User: The target is a PqqD family protein from Thermaceae: MYRAAKGLIETDLGEEMVLLNPLNSQMYSLNRTGRIVWQNLADPRRAEQELTRSYGLAPGQAEADIQRVLEQLLSRNLIEDV

The starting antibody Fv, numbered sequentially along each chain, is: VH: DVKLVESGGGLVKLGGSLKLSCAASGFTFSSYSMSWVRQTPEKRLELVATIYAPGNTTYHPDTMKGRFTISRDNAKNTLYLQMSSLKSEDTALYYCARRAYLLSKALGYWGQGTTLTVSS VL: DVVMTQTPLSLPVSLGDPASISCRSSQSLTSPAFVPQLHWYLQKPGQSPKLLIYKVSNRFSGVPDKFSGSGSGTDFTLKISRVEAEDQGVYFCSQNLDTNLTFGGGTKLEIK

Structure prediction before any mutation:
């Protein structure tokens, strides 16, 4: 189970979302997939449904994409495993 | 119109110090992250430092750490680069640059540059 | 550090012909989560660099549509559909997905 790291500044631009970590001055631009996963960190089923609808995916295919996104976010300390 | 005007370059001896300035106008200075980028005599472009808006959070590549300090005075719309312990490889044209948009990493606006020459 | 390698180093082109410049990164700039931070600049003779393309394929304000960017992974391309005299100069690619902004070595485009 994941949650957003504390203290991040978020700006939602629609198809893209910008995250700023003021502690280390890093800025990350989430692509559409990254934004969908980010906005649904508390509800993986909703993330899967939104990705499936947005990309016309086969059932179960979004799970692998969600996992890859979560790994990217975790490695940059943008999310925490709780 | 966005304007960036660098100044303070010159001839400096090895081990010396120099402070560069960049006067900014035509935009809300405190809202934008700013960078110093240098162009070596071989025409290579290298990041020297970045200062993030609106505060004092900075980034220096490892090769620049300890010798160069970026700072800003938001009241004067001025970006600074304090350089010390200068080496011959620091000879370059130093550009002041602003991000293209508030939430962009691309450098959309560049000054004309100011030249630093480090002599032995 | 991410090393950016440009080819060719020198690109002589006939007036009116298309041109293509390649940029290769030492690490993939494509991410499942993040927008690629690959940018193109033009430095005309005697001028400072100017932004042409940001985030692989987006033209900066005032840049003509004869310039286009594409690519993914480690391989990126800048194309110019019809080269004119004012397109002469040195083209640089850059990346800054994380904090350390790095530039390619440049490609000098000139009319032969």
């Amino acid at each position: 189970m994941y949650r957003a790291a504390k203290g991040l500044i978020e700006t939602d631009l629609g198809e893209e979302m910008v995250l700023l970590n003021p502690l280390n001055s890093q800025m990350y631009s989430l692509n559409r997939t990254g934004r969908i996963v980010w906005q649904n960190l508390a509800d993986p089923r909703r993330a899967e449904q939104e990705l499936t609808r947005s990309y016309g995916l086969a059932p179960g295919q979004a799970e692998a994409d969600i996992q890859r996104v979560l790994e990217q976010l975790l490695s940059r300390n943008l999310i925490e495993d709780v | 119109d966005v304007k960036l005007v660098e100044s303070g370059g010159g001839l400096v001896k090895l081990g010396g110090s120099l402070k560069l300035s960049c006067a900014a106008s035509g935009f809300t200075f405190s809202s934008y992250s700013m960078s110093w980028v240098r162009q070596t005599p071989e025409k290579r472009l290298e990041l020297v430092a970045t200062i993030y808006a609106p505060g004092n959070t900075t980034y220096h590549p490892d090769t620049m750490k300890g010798r160069f300090t970026i700072s800003r005075d938001n009241a004067k719309n001025t970006l600074y680069l304090q350089m010390s312990s200068l080496k011959s490889e620091d000879t370059a044209l130093y550009y002041c640059a602003r991000r293209a948009y508030l939430l962009s990493k691309a450098l959309g606006y560049w000054g004309q540059g100011t030249t630093l020459t480090v002599s032995s | 550090d991410v090393v950016m390698t440009q080819t060719p180093l020198s690109l002589p082109v006939s007036l009116g012909d298309p041109a293509s410049i390649s940029c290769r990164s030492s690490q993939s700039l494509t991410s499942p989560a993040f927008v690629p931070q690959l940018h193109w600049y033009l430095q005309k003779p005697g001028q400072s660099p100017k932004l042409l393309i940001y985030k692989v394929s987006n033209r900066f304000s005032g840049v003509p549509d004869k310039f286009s960017g594409s690519g993914s992974g480690t391989d990126f391309t800048l194309k110019i559909s019809r080269v004119e005299a004012e397109d002469q100069g040195v083209y640089f690619c850059s990346q800054n997905l994380d904090t350390n902004l790095t530039f390619g070595g440049g490609t000098k485009l000139e009319i032969k």

Reply: Every structure and outcome here comes from prediction, and no binding has been measured.

User: What does heavy Y52F + light T99S do?

Reply: This mutant is a better predicted binder and becomes the template. Heavy Phe52, in CDR-H2, still rests against target Ser25 without the tyrosine hydroxyl. Light Ser99, in CDR-L3, gives up threonine's contact with target Gln26, and heavy Thr57 leaves Ser25. These lost contacts don't explain the gain, and neither swap can be credited alone.

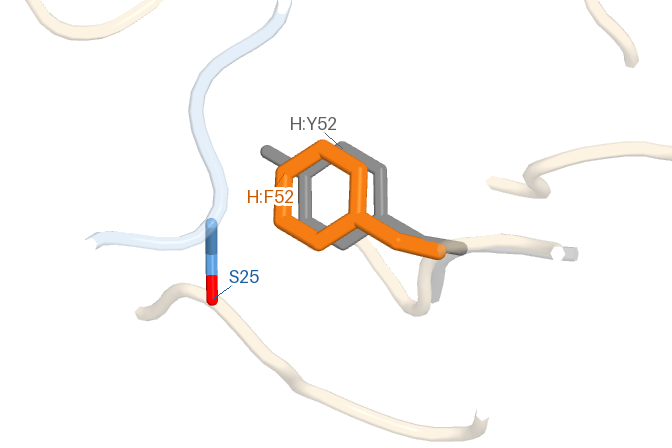
Heavy Y52F beside target Ser25, with the old side chain gray, the new one orange and target residues blue. Here and below, any dashes link polar atoms that lie close in one sampled model; only those that persist from model to model count as bonds in the text.

User: And heavy F52R + light A33P?

Reply: It scores far below the template. Heavy Arg52 adds a hydrogen bond to the backbone of target Asn24. Light Pro33, in CDR-L1, keeps alanine's contacts and also reaches target Leu30, Gly34 and Leu73. However, light Ser31 and Pro32 both lose backbone hydrogen bonds to target Asn31, so a second consecutive proline may distort the loop, though the arginine could share the blame.

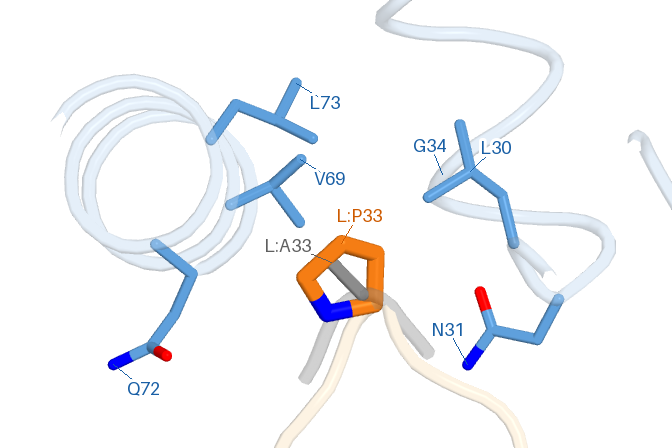
Light A33P with target Leu30, Asn31, Gly34, Val69, Gln72 and Leu73.

User: How about heavy F52S + heavy K105W?

Reply: The pair is predicted to bind far worse. Heavy Ser52 only grazes target Ser25, where phenylalanine lay against it. In CDR-H3, heavy Trp105 keeps lysine's hydrogen bond to the backbone of target Met27 and adds contact with Gln26. Losing the ring at 52, or trading a flexible, charged chain for a bulky one at 105, could be responsible.

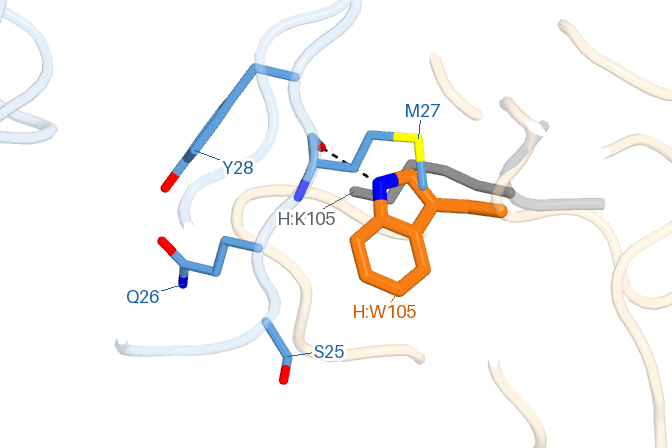
Heavy K105W with target Ser25, Gln26, Met27 and Tyr28.

User: What happens with heavy L103W alone?

Reply: Predicted binding is about unchanged, so the template stays. Heavy Leu103, in CDR-H3, covers target Thr11, Leu13 and Val18, whereas tryptophan meets only Val18. This largely nonpolar patch seems to tolerate a big ring without rewarding it.

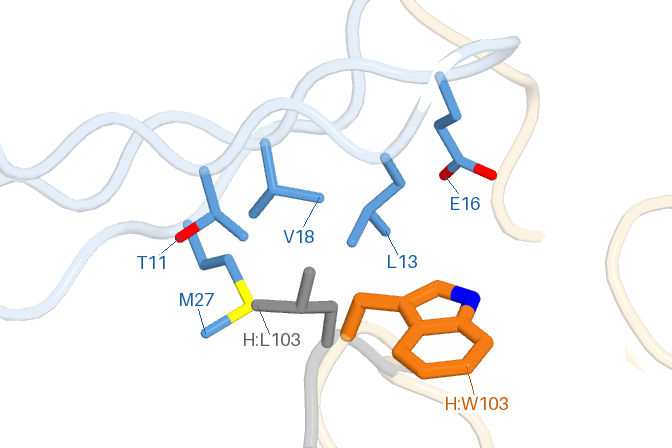
Heavy L103W with target Thr11, Leu13, Glu16, Val18 and Met27.

User: And light F34W?

Reply: That swap is predicted to impair binding greatly. Light Phe34, in CDR-L1, nestles among target Tyr28, Leu30, Gln72, Leu73, Arg76 and Leu78. Tryptophan forms hydrogen bonds to Asn31 and Gln72 but loses Leu73 and Leu78, and heavy Leu103 comes away from target Thr11 and Val18. The larger ring probably cannot settle into this leucine-lined pocket and shifts the rest of the interface.

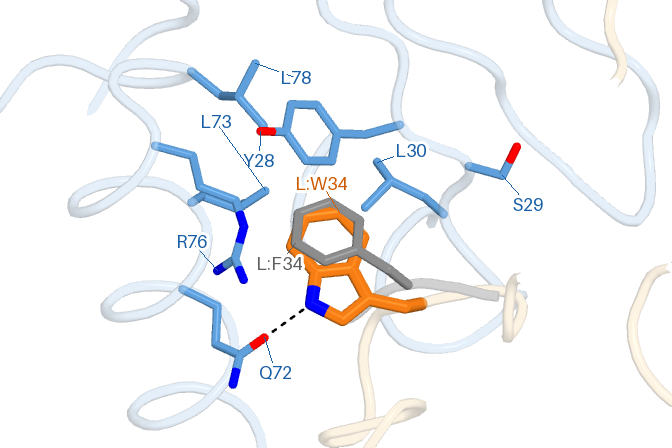
Light F34W with target Tyr28, Leu30, Gln72, Leu73, Arg76 and Leu78.

User: What about heavy T58H + light P32L?

Reply: This mutant is inferior by the score. Heavy Thr58 only brushed target Ser25, and histidine finds no lasting partner. Light Leu32 keeps the backbone hydrogen bond to target Asn31 and the contact with Arg68, but exchanges Gln72 for Asp65 and Val69. Proline's rigidity may help shape CDR-L1, although the two swaps aren't separated.

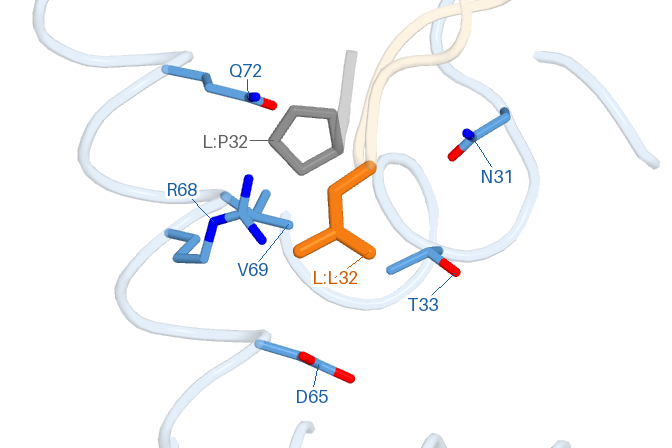
Light P32L with target Asn31, Asp65, Arg68, Val69 and Gln72.

User: How does heavy L103M + light D98Y fare?

Reply: It is predicted to bind better, and both swaps enter the template. Heavy Met103 covers target Thr11, Leu13 and Val18 as leucine did, perhaps fitting them more easily with its unbranched chain. Light Tyr98, in CDR-L3, stays against target Tyr28 and replaces aspartate's salt bridge to Arg76 with packing and a hydrogen bond. CDR-H2 also shifts: heavy Phe52 leaves target Ser25, Thr57 meets Leu20 and Ser25, and the Thr58 backbone bonds to Ser25.

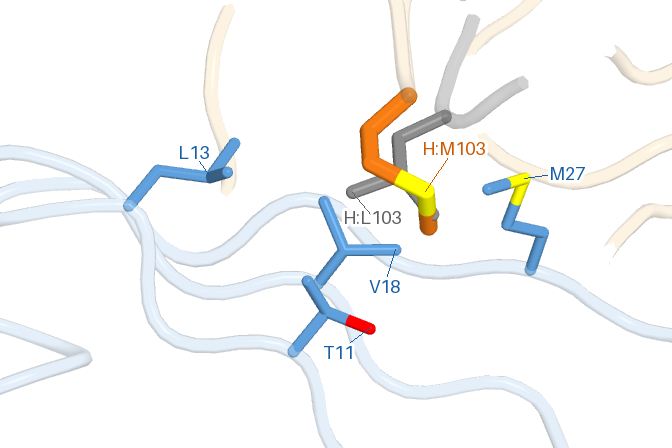
Heavy L103M with target Thr11, Leu13, Val18 and Met27.

User: Next, heavy M103P + light A33V?

Reply: Together they make a poorer predicted binder. Heavy Pro103 keeps target Leu13, touches Glu16 and gains a backbone hydrogen bond to Ser29, but abandons Thr11 and Val18. Light Val33 adds target Gly34 and Leu73 to alanine's contacts. Proline may be too short to cover its patch, or valine may crowd the target's helices.

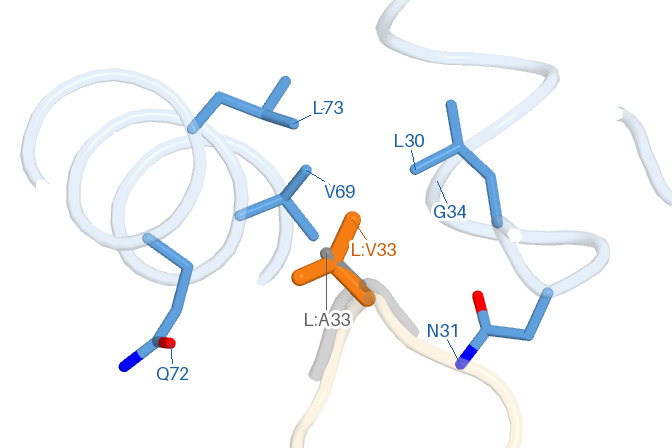
Light A33V with target Leu30, Asn31, Gly34, Val69, Gln72 and Leu73.

User: What does heavy R99P do?

Reply: It scores above the template and is carried forward. Heavy Arg99, in CDR-H3, hardly reached target Met27, and proline makes no persistent contact, yet heavy Pro54 now meets target Ile9 and Leu20. The benefit is probably indirect: proline may stiffen the loop, or removing a long, charged side chain may let the heavy chain settle against this nonpolar surface.

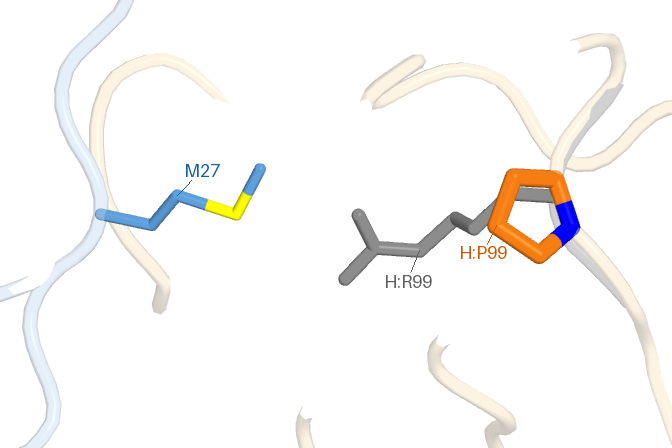
Heavy R99P near target Met27.

User: And heavy Y101K?

Reply: The mutant scores level with the template, which is retained. Neither tyrosine nor lysine at this CDR-H3 position holds a contact with the target, which may be why such different chemistry matters so little.

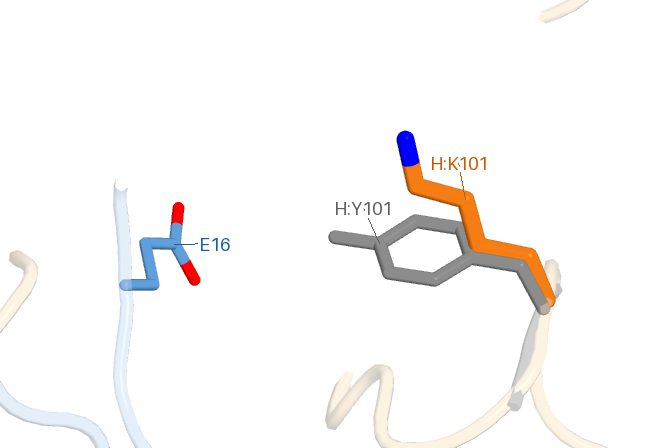
Heavy Y101K near target Glu16.

User: What about light P32T + light F34H?

Reply: This is a far poorer predicted binder. The complex cannot be modelled reliably, so the new contacts are unknown. In the template, light Pro32 lies against target Arg68 and Gln72, and light Phe34 fills the leucine-lined pocket. Threonine could loosen the loop and polar histidine could suit that pocket badly, but both are inferences.

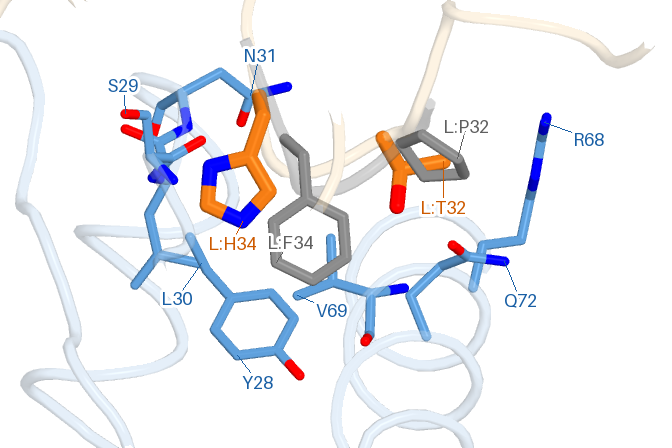
Light P32T + light F34H laid onto the template's pose, with target Tyr28, Leu30, Asn31, Arg68, Val69 and Gln72.

User: And heavy T57V + heavy M103Y?

Reply: Predicted binding holds roughly steady, and neither swap is kept. Heavy Val57 adds target Pro22 to threonine's contacts with Leu20 and Ser25. Heavy Tyr103 still covers target Thr11, Leu13 and Val18, but loses the contact methionine has by now with Met27. Both positions may be tolerant, or small effects may cancel.

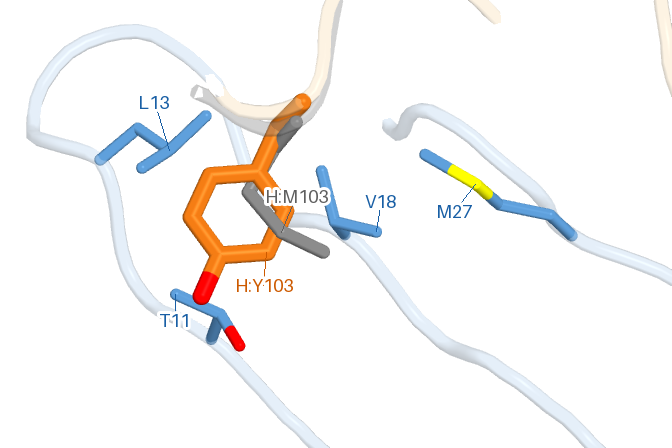
Heavy M103Y with target Thr11, Leu13, Val18 and Met27.

User: What if light Y98D restores the aspartate?

Reply: It scores about the same, so the template keeps tyrosine. Light Asp98 stays against target Tyr28 and picks up Gln26, but loses Arg76 without regaining the salt bridge. Contact with Arg76 from here therefore looks dispensable. This hints that heavy Met103 mattered more in the earlier pair, though the template has changed since.

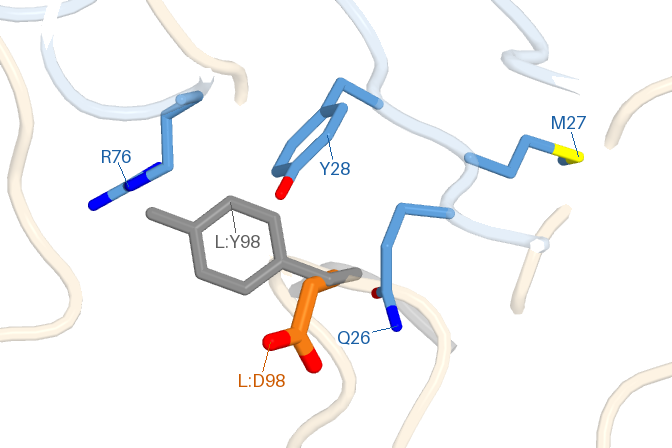
Light Y98D with target Gln26, Met27, Tyr28 and Arg76.

User: How does light A33Y + light L97V do?

Reply: The mutant is far inferior by the score. Light Tyr33 keeps alanine's contacts, extends to target Thr33 and Arg68, and hydrogen-bonds to Asp65, while light Pro32 loses Arg68 and Gln72. Light Leu97 only skimmed target Met27, and valine has no regular contact. The tyrosine plausibly displaces its neighbour from the helix, though an effect of valine can't be excluded.

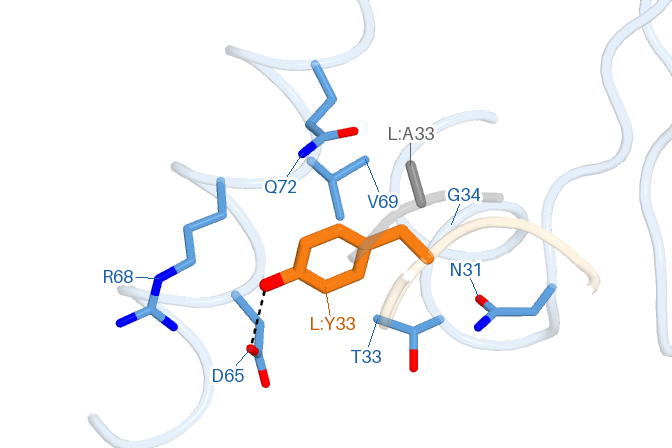
Light A33Y with target Asn31, Thr33, Asp65, Arg68, Val69 and Gln72.

User: And heavy P54S + light F34Y?

Reply: Predicted binding is much worse. Heavy Ser54 loses proline's contacts with target Ile9 and Leu20, and heavy Thr57 also leaves Leu20. Light Tyr34 stays in the pocket and hydrogen-bonds to the backbone of target Gln72, but loses Arg76. Either the lost nonpolar contacts or an awkwardly placed hydroxyl could account for the drop.

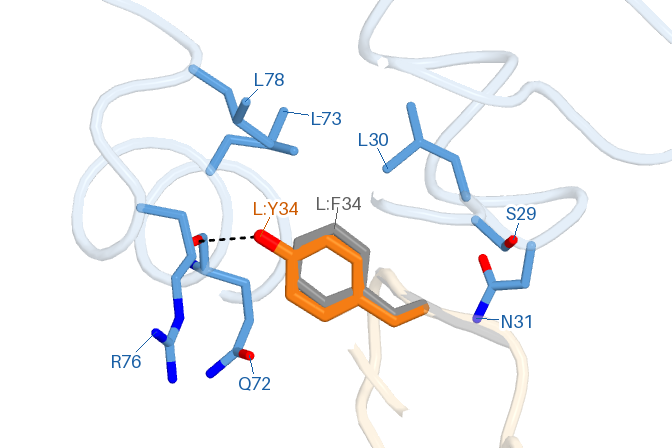
Light F34Y with target Leu30, Gln72, Leu73, Arg76 and Leu78.

User: Which design is best overall?

Reply: The template carrying heavy Y52F + R99P + L103M and light D98Y + T99S, which scores far above the start and has a confidently predicted interface.

Its sequence is: VH: DVKLVESGGGLVKLGGSLKLSCAASGFTFSSYSMSWVRQTPEKRLELVATIFAPGNTTYHPDTMKGRFTISRDNAKNTLYLQMSSLKSEDTALYYCARPAYLMSKALGYWGQGTTLTVSS VL: DVVMTQTPLSLPVSLGDPASISCRSSQSLTSPAFVPQLHWYLQKPGQSPKLLIYKVSNRFSGVPDKFSGSGSGTDFTLKISRVEAEDQGVYFCSQNLYSNLTFGGGTKLEIK

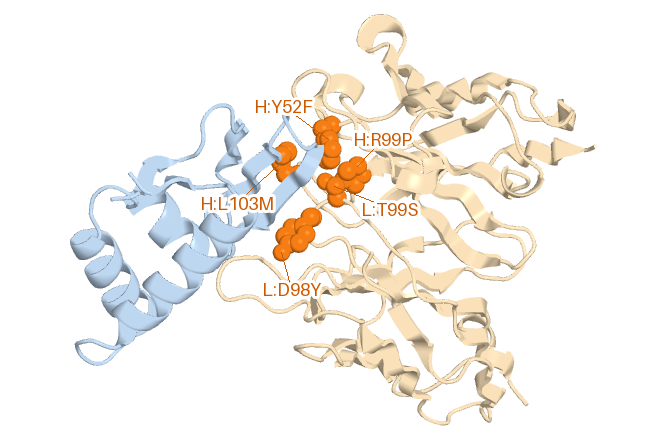
The final complex, with the target pale blue, the binder pale orange and side chains that differ from the start as orange spheres.

User: So what does this target want from a binder?

Reply: The predictions favor keeping CDR-L1 intact. Light Phe34 fills the pocket formed by target Tyr28, Leu30, Leu73, Arg76 and Leu78, while rigid Pro32 and small Ala33 fit against the adjoining helix. The backbone of light residues 31 to 33 bonds to target Asn31, and that of Val35 to Ser29. Nearby, light Lys55 pairs with target Glu16.

On the heavy chain, they favor nonpolar side chains along the target's strands: Phe52 against Leu20 and Met27, Pro54 against Ile9 and Leu20, and a sizeable residue such as Met103 over Thr11, Leu13 and Val18. Heavy Lys105 bonds to the target's Met27 backbone, and proline is preferred to arginine at heavy 99. Heavy 101 and light 98 appear more forgiving.

They disfavor larger or more polar rings at light 34, extra bulk at light 33, and replacing light Pro32 or heavy Pro54, though only light F34W among these is tested alone. Above all, avoid adding contacts or hydrogen bonds at the expense of the snug fit of CDR-L1.